Side-chain choices for a minibinder against a TusA family sulfurtransferase

A cysteine, set in a loop between a methionine and a proline, is the most distinctive residue of this site on the target, a sulfurtransferase TusA family protein from Pseudomonadota. The rest of the site is helical, and the binder is a 76-residue minibinder. Every structure here, and every effect on binding, is computed rather than measured.

Target sequence: MSRRPPSSDDPPAPSGADSPASVEVDQTLDVRSLMCPMPVLKAKVALADLAAGQVLRVLATDPHSVADFEAFCDKTGHELLSSRQNDDVFEFILRRHA

Starting binder: STRREFLLAEFLRLIRETIRAIDVMSDREFDRRGEAIKEVFLDLQGQPDLTPRDILLIERNLMRLHRRRREALARQ

Each candidate makes one edit to the current lead, meaning the best design so far, and is compared with it. The starting binder is the first lead.

1. M63F puts an aromatic ring in the binder's helix 3, where Met63 only grazes target Met38. With this edit in place, the binder is predicted to bind much more loosely. No reliable bound arrangement emerges, so there are no new contacts to inspect. The rigid ring may be harder to accommodate than a flexible methionine, although so faint an original contact explains little.

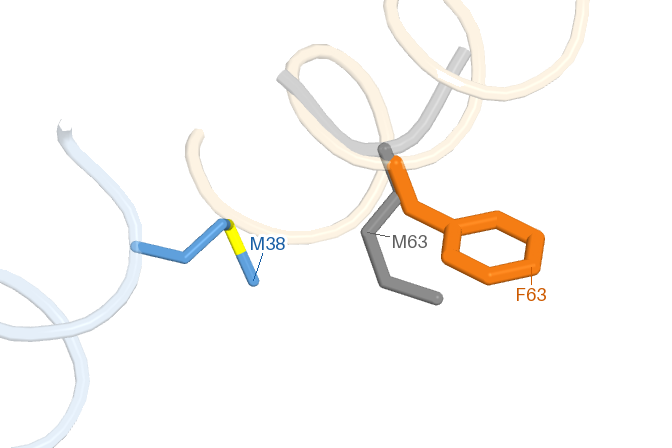
M63F beside target Met38, with the old side chain in gray, the new one in orange and the target residue in blue. Only one of the repeated predictions is pictured each time, with dashes for its possible hydrogen bonds; the text counts only contacts that most of the models share.

2. E59D shortens Glu59 in the binder's helix 3, which lies against target Met38 and Leu41 and forms a salt bridge with target Lys42. This variant is one to drop, with far poorer predicted binding and no dependable placement on the target. Aspartate keeps the charge, so the likely problem is reach: glutamate's extra methylene may let it cover the hydrophobic residues and still meet the lysine.

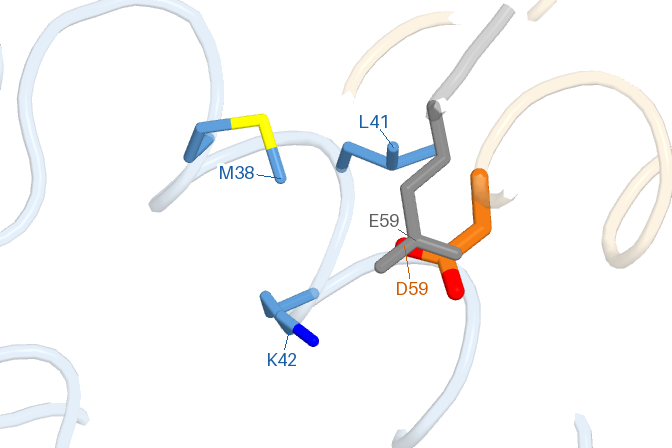
E59D with target Met38, Leu41 and Lys42.

3. D43N turns Asp43 in the binder's helix 2, the salt-bridge partner of target Lys75, into an amide. The expected effect is that binding gets much weaker. The binder's position becomes uncertain, and since asparagine is nearly the same size as aspartate, the missing negative charge is the probable cause.

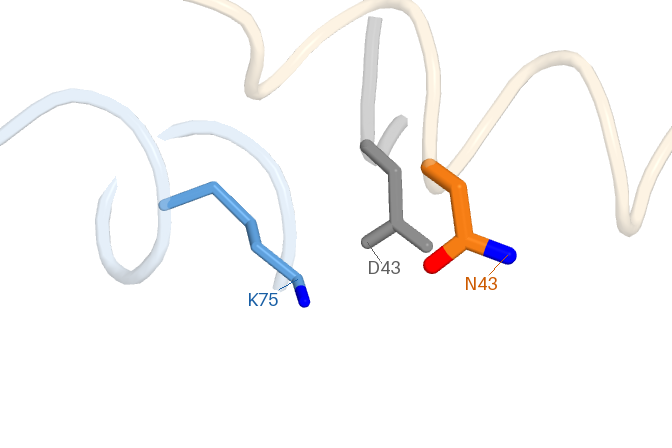
D43N with target Lys75.

4. L42G removes the side chain of binder Leu42, which rests on target Ala71 and Phe72 from helix 2. Once glycine is in, the modelled binder holds the target far more loosely, and no convincing complex forms. Glycine presumably leaves that hydrophobic patch uncovered, and its flexibility may also destabilize the helix.

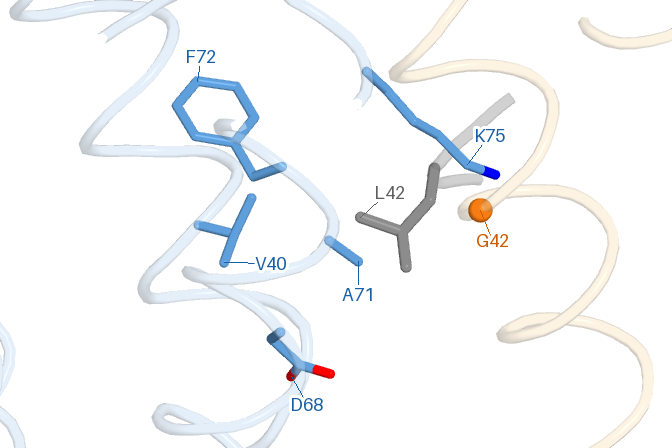
L42G among target Val40, Asp68, Ala71, Phe72 and Lys75.

5. K38N replaces Lys38 in the binder's helix 2, which leans on target Asp68 and forms a salt bridge with it. The variant is discarded, as it is computed to bind much worse. Its contacts cannot be assigned reliably, but a short, neutral asparagine probably lacks both the reach and the charge to pair with that aspartate.

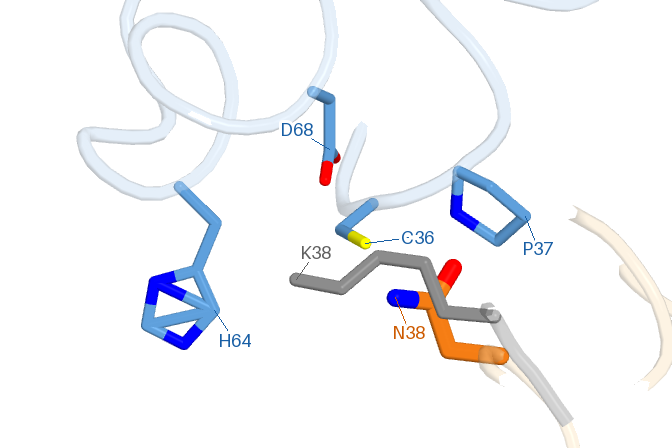
K38N with target Cys36, Pro37, His64 and Asp68.

6. D43K reverses the charge of binder Asp43, which pairs with target Lys75 in the current lead. The predicted effect is far weaker binding, with no well-defined bound position. Facing lysines may repel, but neutral asparagine also fares badly here, so loss of the salt bridge is the simplest explanation for both.

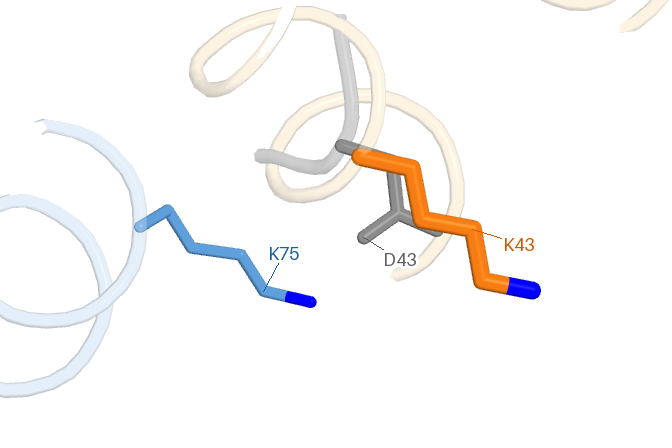
D43K laid onto the earlier design's pose, next to target Lys75.

7. I55E puts an acid in the binder's helix 3, where Ile55 sits against target Lys44. With glutamate there, the binder is expected to bind more loosely, so the lead stays as it is. Glu55 still lies against Lys44 and adds a salt bridge to it, while binder His66 gains contact with target Met38. However, the backbone hydrogen bond between binder Gln45 and target Lys44 disappears, as does the bond from His66 to the backbone of target Cys36. The new charge pair apparently does not repay those losses.

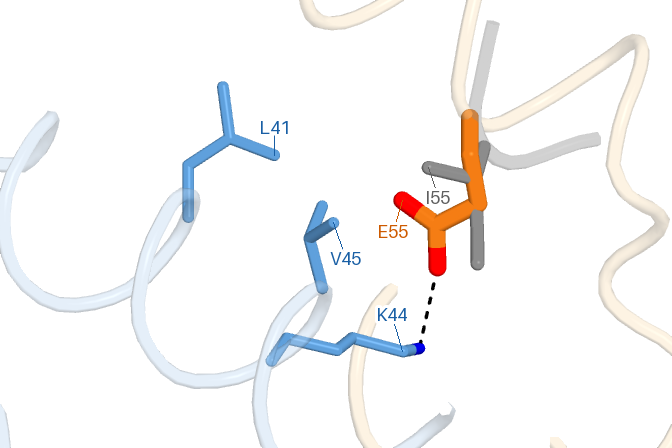
I55E with target Leu41, Lys44 and Val45.

8. L62A trims Leu62 in the binder's helix 3, which covers target Pro37 and Met38. This one is a drop, with predicted binding falling steeply. The binder has no trustworthy placement, probably because alanine's methyl group is too small to cover that nonpolar surface.

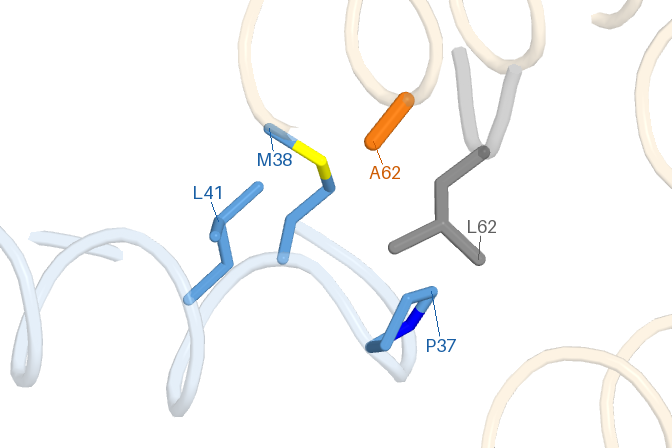
L62A with target Pro37, Met38 and Leu41.

9. Q45K adds a positive charge in the binder's helix 2, where Gln45 contacts target Lys44 and Phe72 and shares a backbone hydrogen bond with Lys44. The computed effect is that binding gets much weaker. The complex is too uncertain to read, but a charge placed between another lysine and an aromatic ring is plausibly unwelcome.

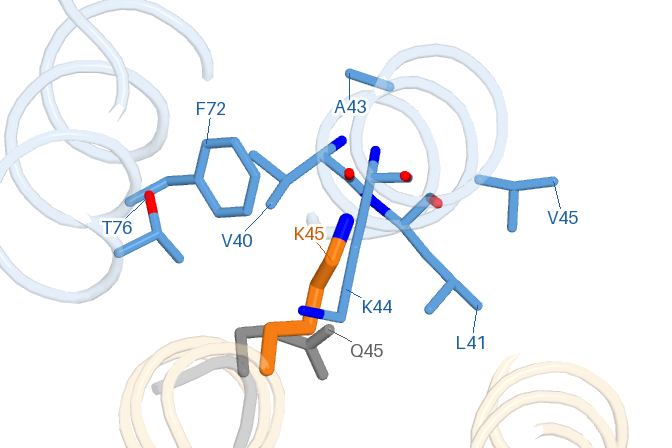
Q45K laid onto the earlier design's pose, among target residues including Leu41, Lys44 and Phe72.

10. I58V takes one carbon from Ile58 in the binder's helix 3, which presses on target Leu41. Once valine is substituted, the binder is predicted to bind far more loosely, with no clear bound arrangement. A close fit around Leu41 may be essential, though the original contact alone hardly accounts for so large an effect.

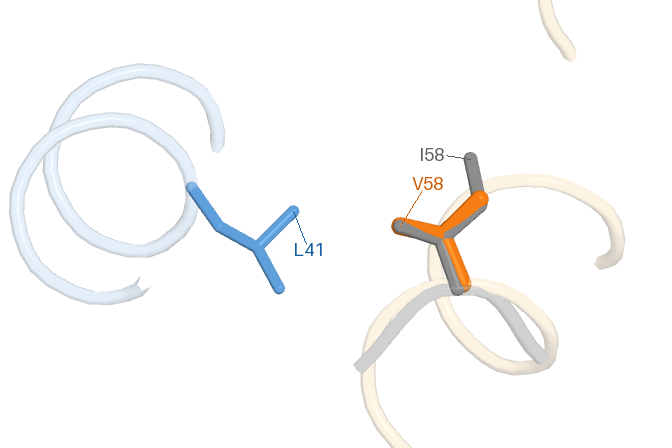
I58V with target Leu41.

11. K38H tries histidine in place of binder Lys38, the partner of target Asp68. The variant is set aside, since modelled binding is much worse and the binder's placement is unresolved. Histidine is shorter than lysine and mostly uncharged at neutral pH, so it likely shares asparagine's shortcomings here.

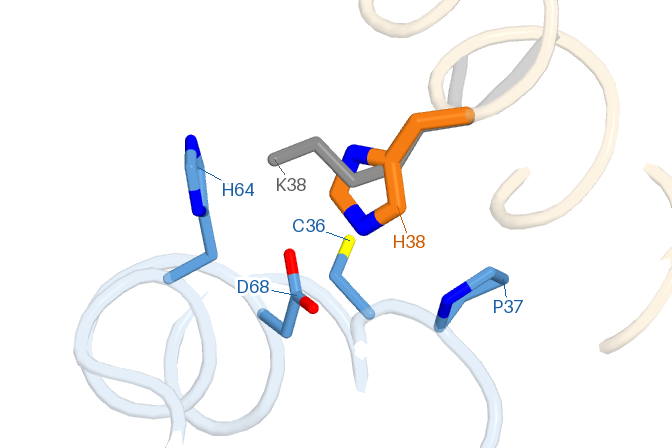
K38H with target Cys36, Pro37, His64 and Asp68.

12. G34H adds a side chain in the binder's helix 2, where Gly34 makes no consistent contact with the target. The expected effect is that binding gets much stronger, and this candidate becomes the current lead. His34 brushes target Cys36 and Pro37, and binder Lys38 now rests on Pro37 too. Those contacts are modest for such a gain, so replacing glycine may also help by steadying the helix.

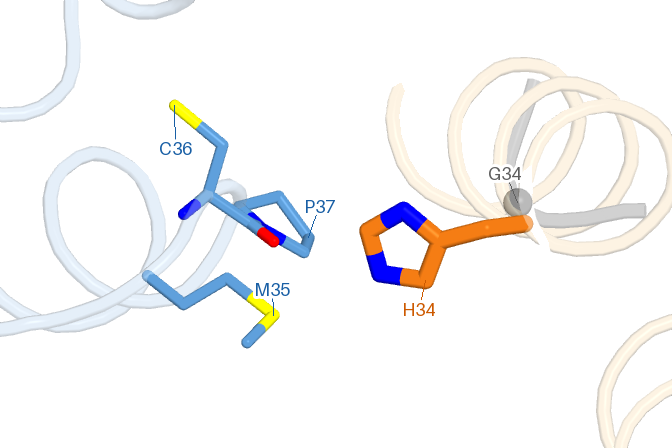
G34H with target Met35, Cys36 and Pro37.

13. L56A, made with His34 carried forward, shrinks Leu56 in the binder's helix 3, which has no lasting contact with the target. With this edit in, the binder is computed to bind more loosely, so leucine stays. Ala56 does not engage the target either, and the contacts leave the result unexplained. Leucine may support the binder's own fold.

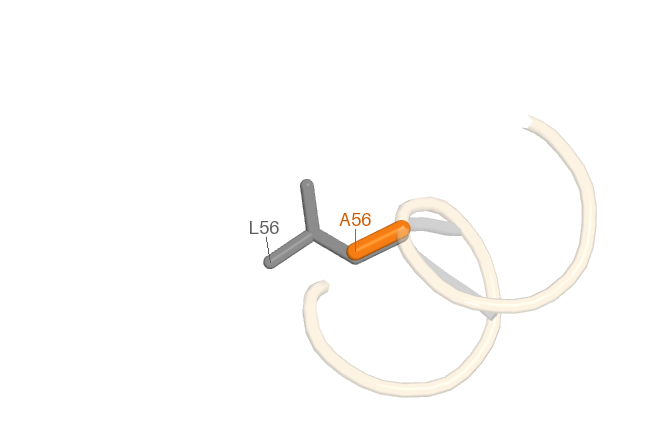
L56A, with no target residue close enough to be drawn.

14. H34V exchanges binder His34, lightly touching target Cys36 and Pro37, for a small branched residue. The variant is a drop, predicted to bind worse than the current lead. Val34 grazes only Cys36, although binder Met63 now settles against target Met38. Valine may be too short to fit the loop as histidine does, and it is a mediocre helix former.

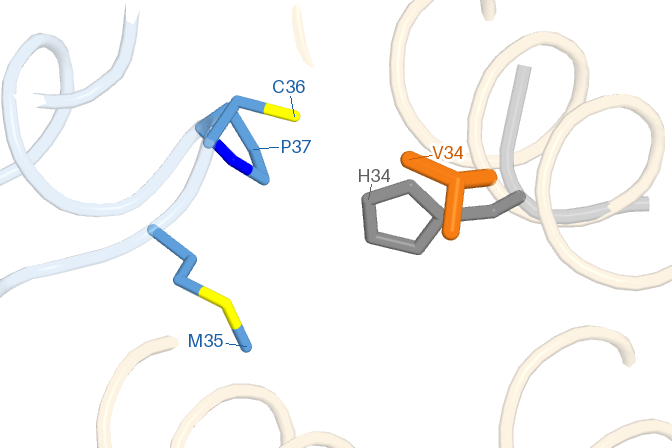
H34V with target Met35, Cys36 and Pro37.

15. H34R swaps the same binder histidine, beside target Cys36 and Pro37, for a long, charged residue. The modelled effect is that binding gets weaker, and histidine is retained. Arg34 skims target Met35 and His64 instead, and binder Lys38 loses its contact with Pro37. Together with valine, this suggests that fit against the cysteine and proline matters beyond simply replacing glycine.

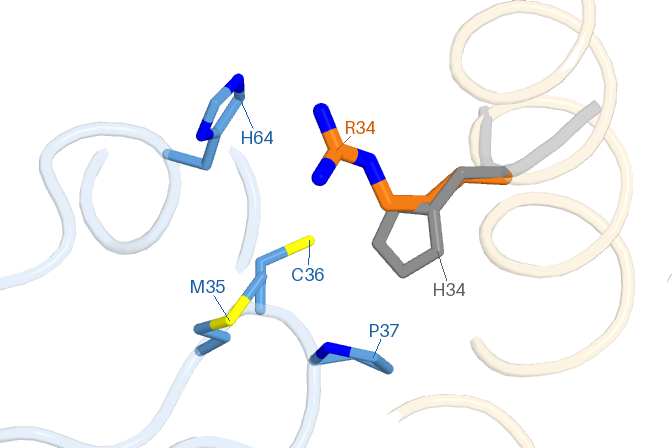
H34R with target Met35, Cys36, Pro37 and His64.

16. Q45M puts a nonpolar side chain in place of binder Gln45, which lies against target Lys44 and Phe72. Once methionine is in, the binder is predicted to bind more tightly, and the edit is kept. Met45 preserves those contacts and the backbone hydrogen bond to Lys44 while also reaching target Leu41, though binder Leu62 loses contact with target Met38. This spot appears largely hydrophobic, which would explain why methionine ranks above glutamine and lysine far below.

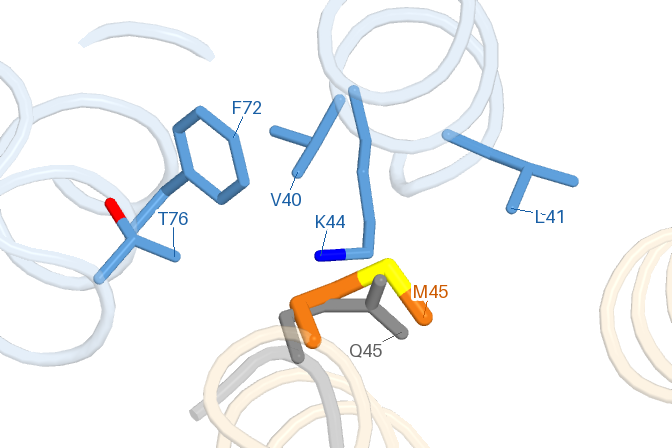
Q45M with target Val40, Leu41, Lys44, Phe72 and Thr76.

The best design overall carries G34H and Q45M. It is predicted to bind far better than the start, and its interface is modelled with confidence.

Final binder: STRREFLLAEFLRLIRETIRAIDVMSDREFDRRHEAIKEVFLDLMGQPDLTPRDILLIERNLMRLHRRRREALARQ

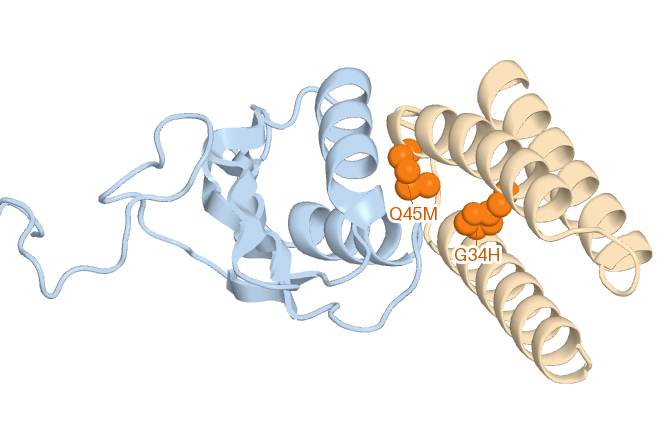
The whole final complex, with the target in pale blue, the binder in pale orange and the side chains changed by G34H and Q45M as orange spheres.

For this target, the predictions favor full-sized hydrophobic side chains around its Pro37, Leu41 and Phe72. In the final complex, binder Phe41, which no candidate varies, covers target Pro37, Val40 and Leu41. Binder Met45, Ile55 and Ile58 also meet Leu41, binder Leu62 rests on Pro37, and binder Leu42 joins Met45 on Phe72.

Around that patch, they favor opposite charges with enough reach: binder Lys38 for target Asp68, binder Asp43 for target Lys75, and binder Glu59 for target Lys42. At binder position 34, histidine is the best residue tried, and in the final model it hydrogen-bonds to the backbone of target Cys36.

They argue against shortening, neutralizing or reversing those charged residues, and against shrinking binder Leu42, Ile58, Leu62 or even Leu56, which has no steady target contact. Also best avoided on the binder are lysine at 45, phenylalanine at 63 and glutamate at 55, where predicted binding falls despite an added salt bridge.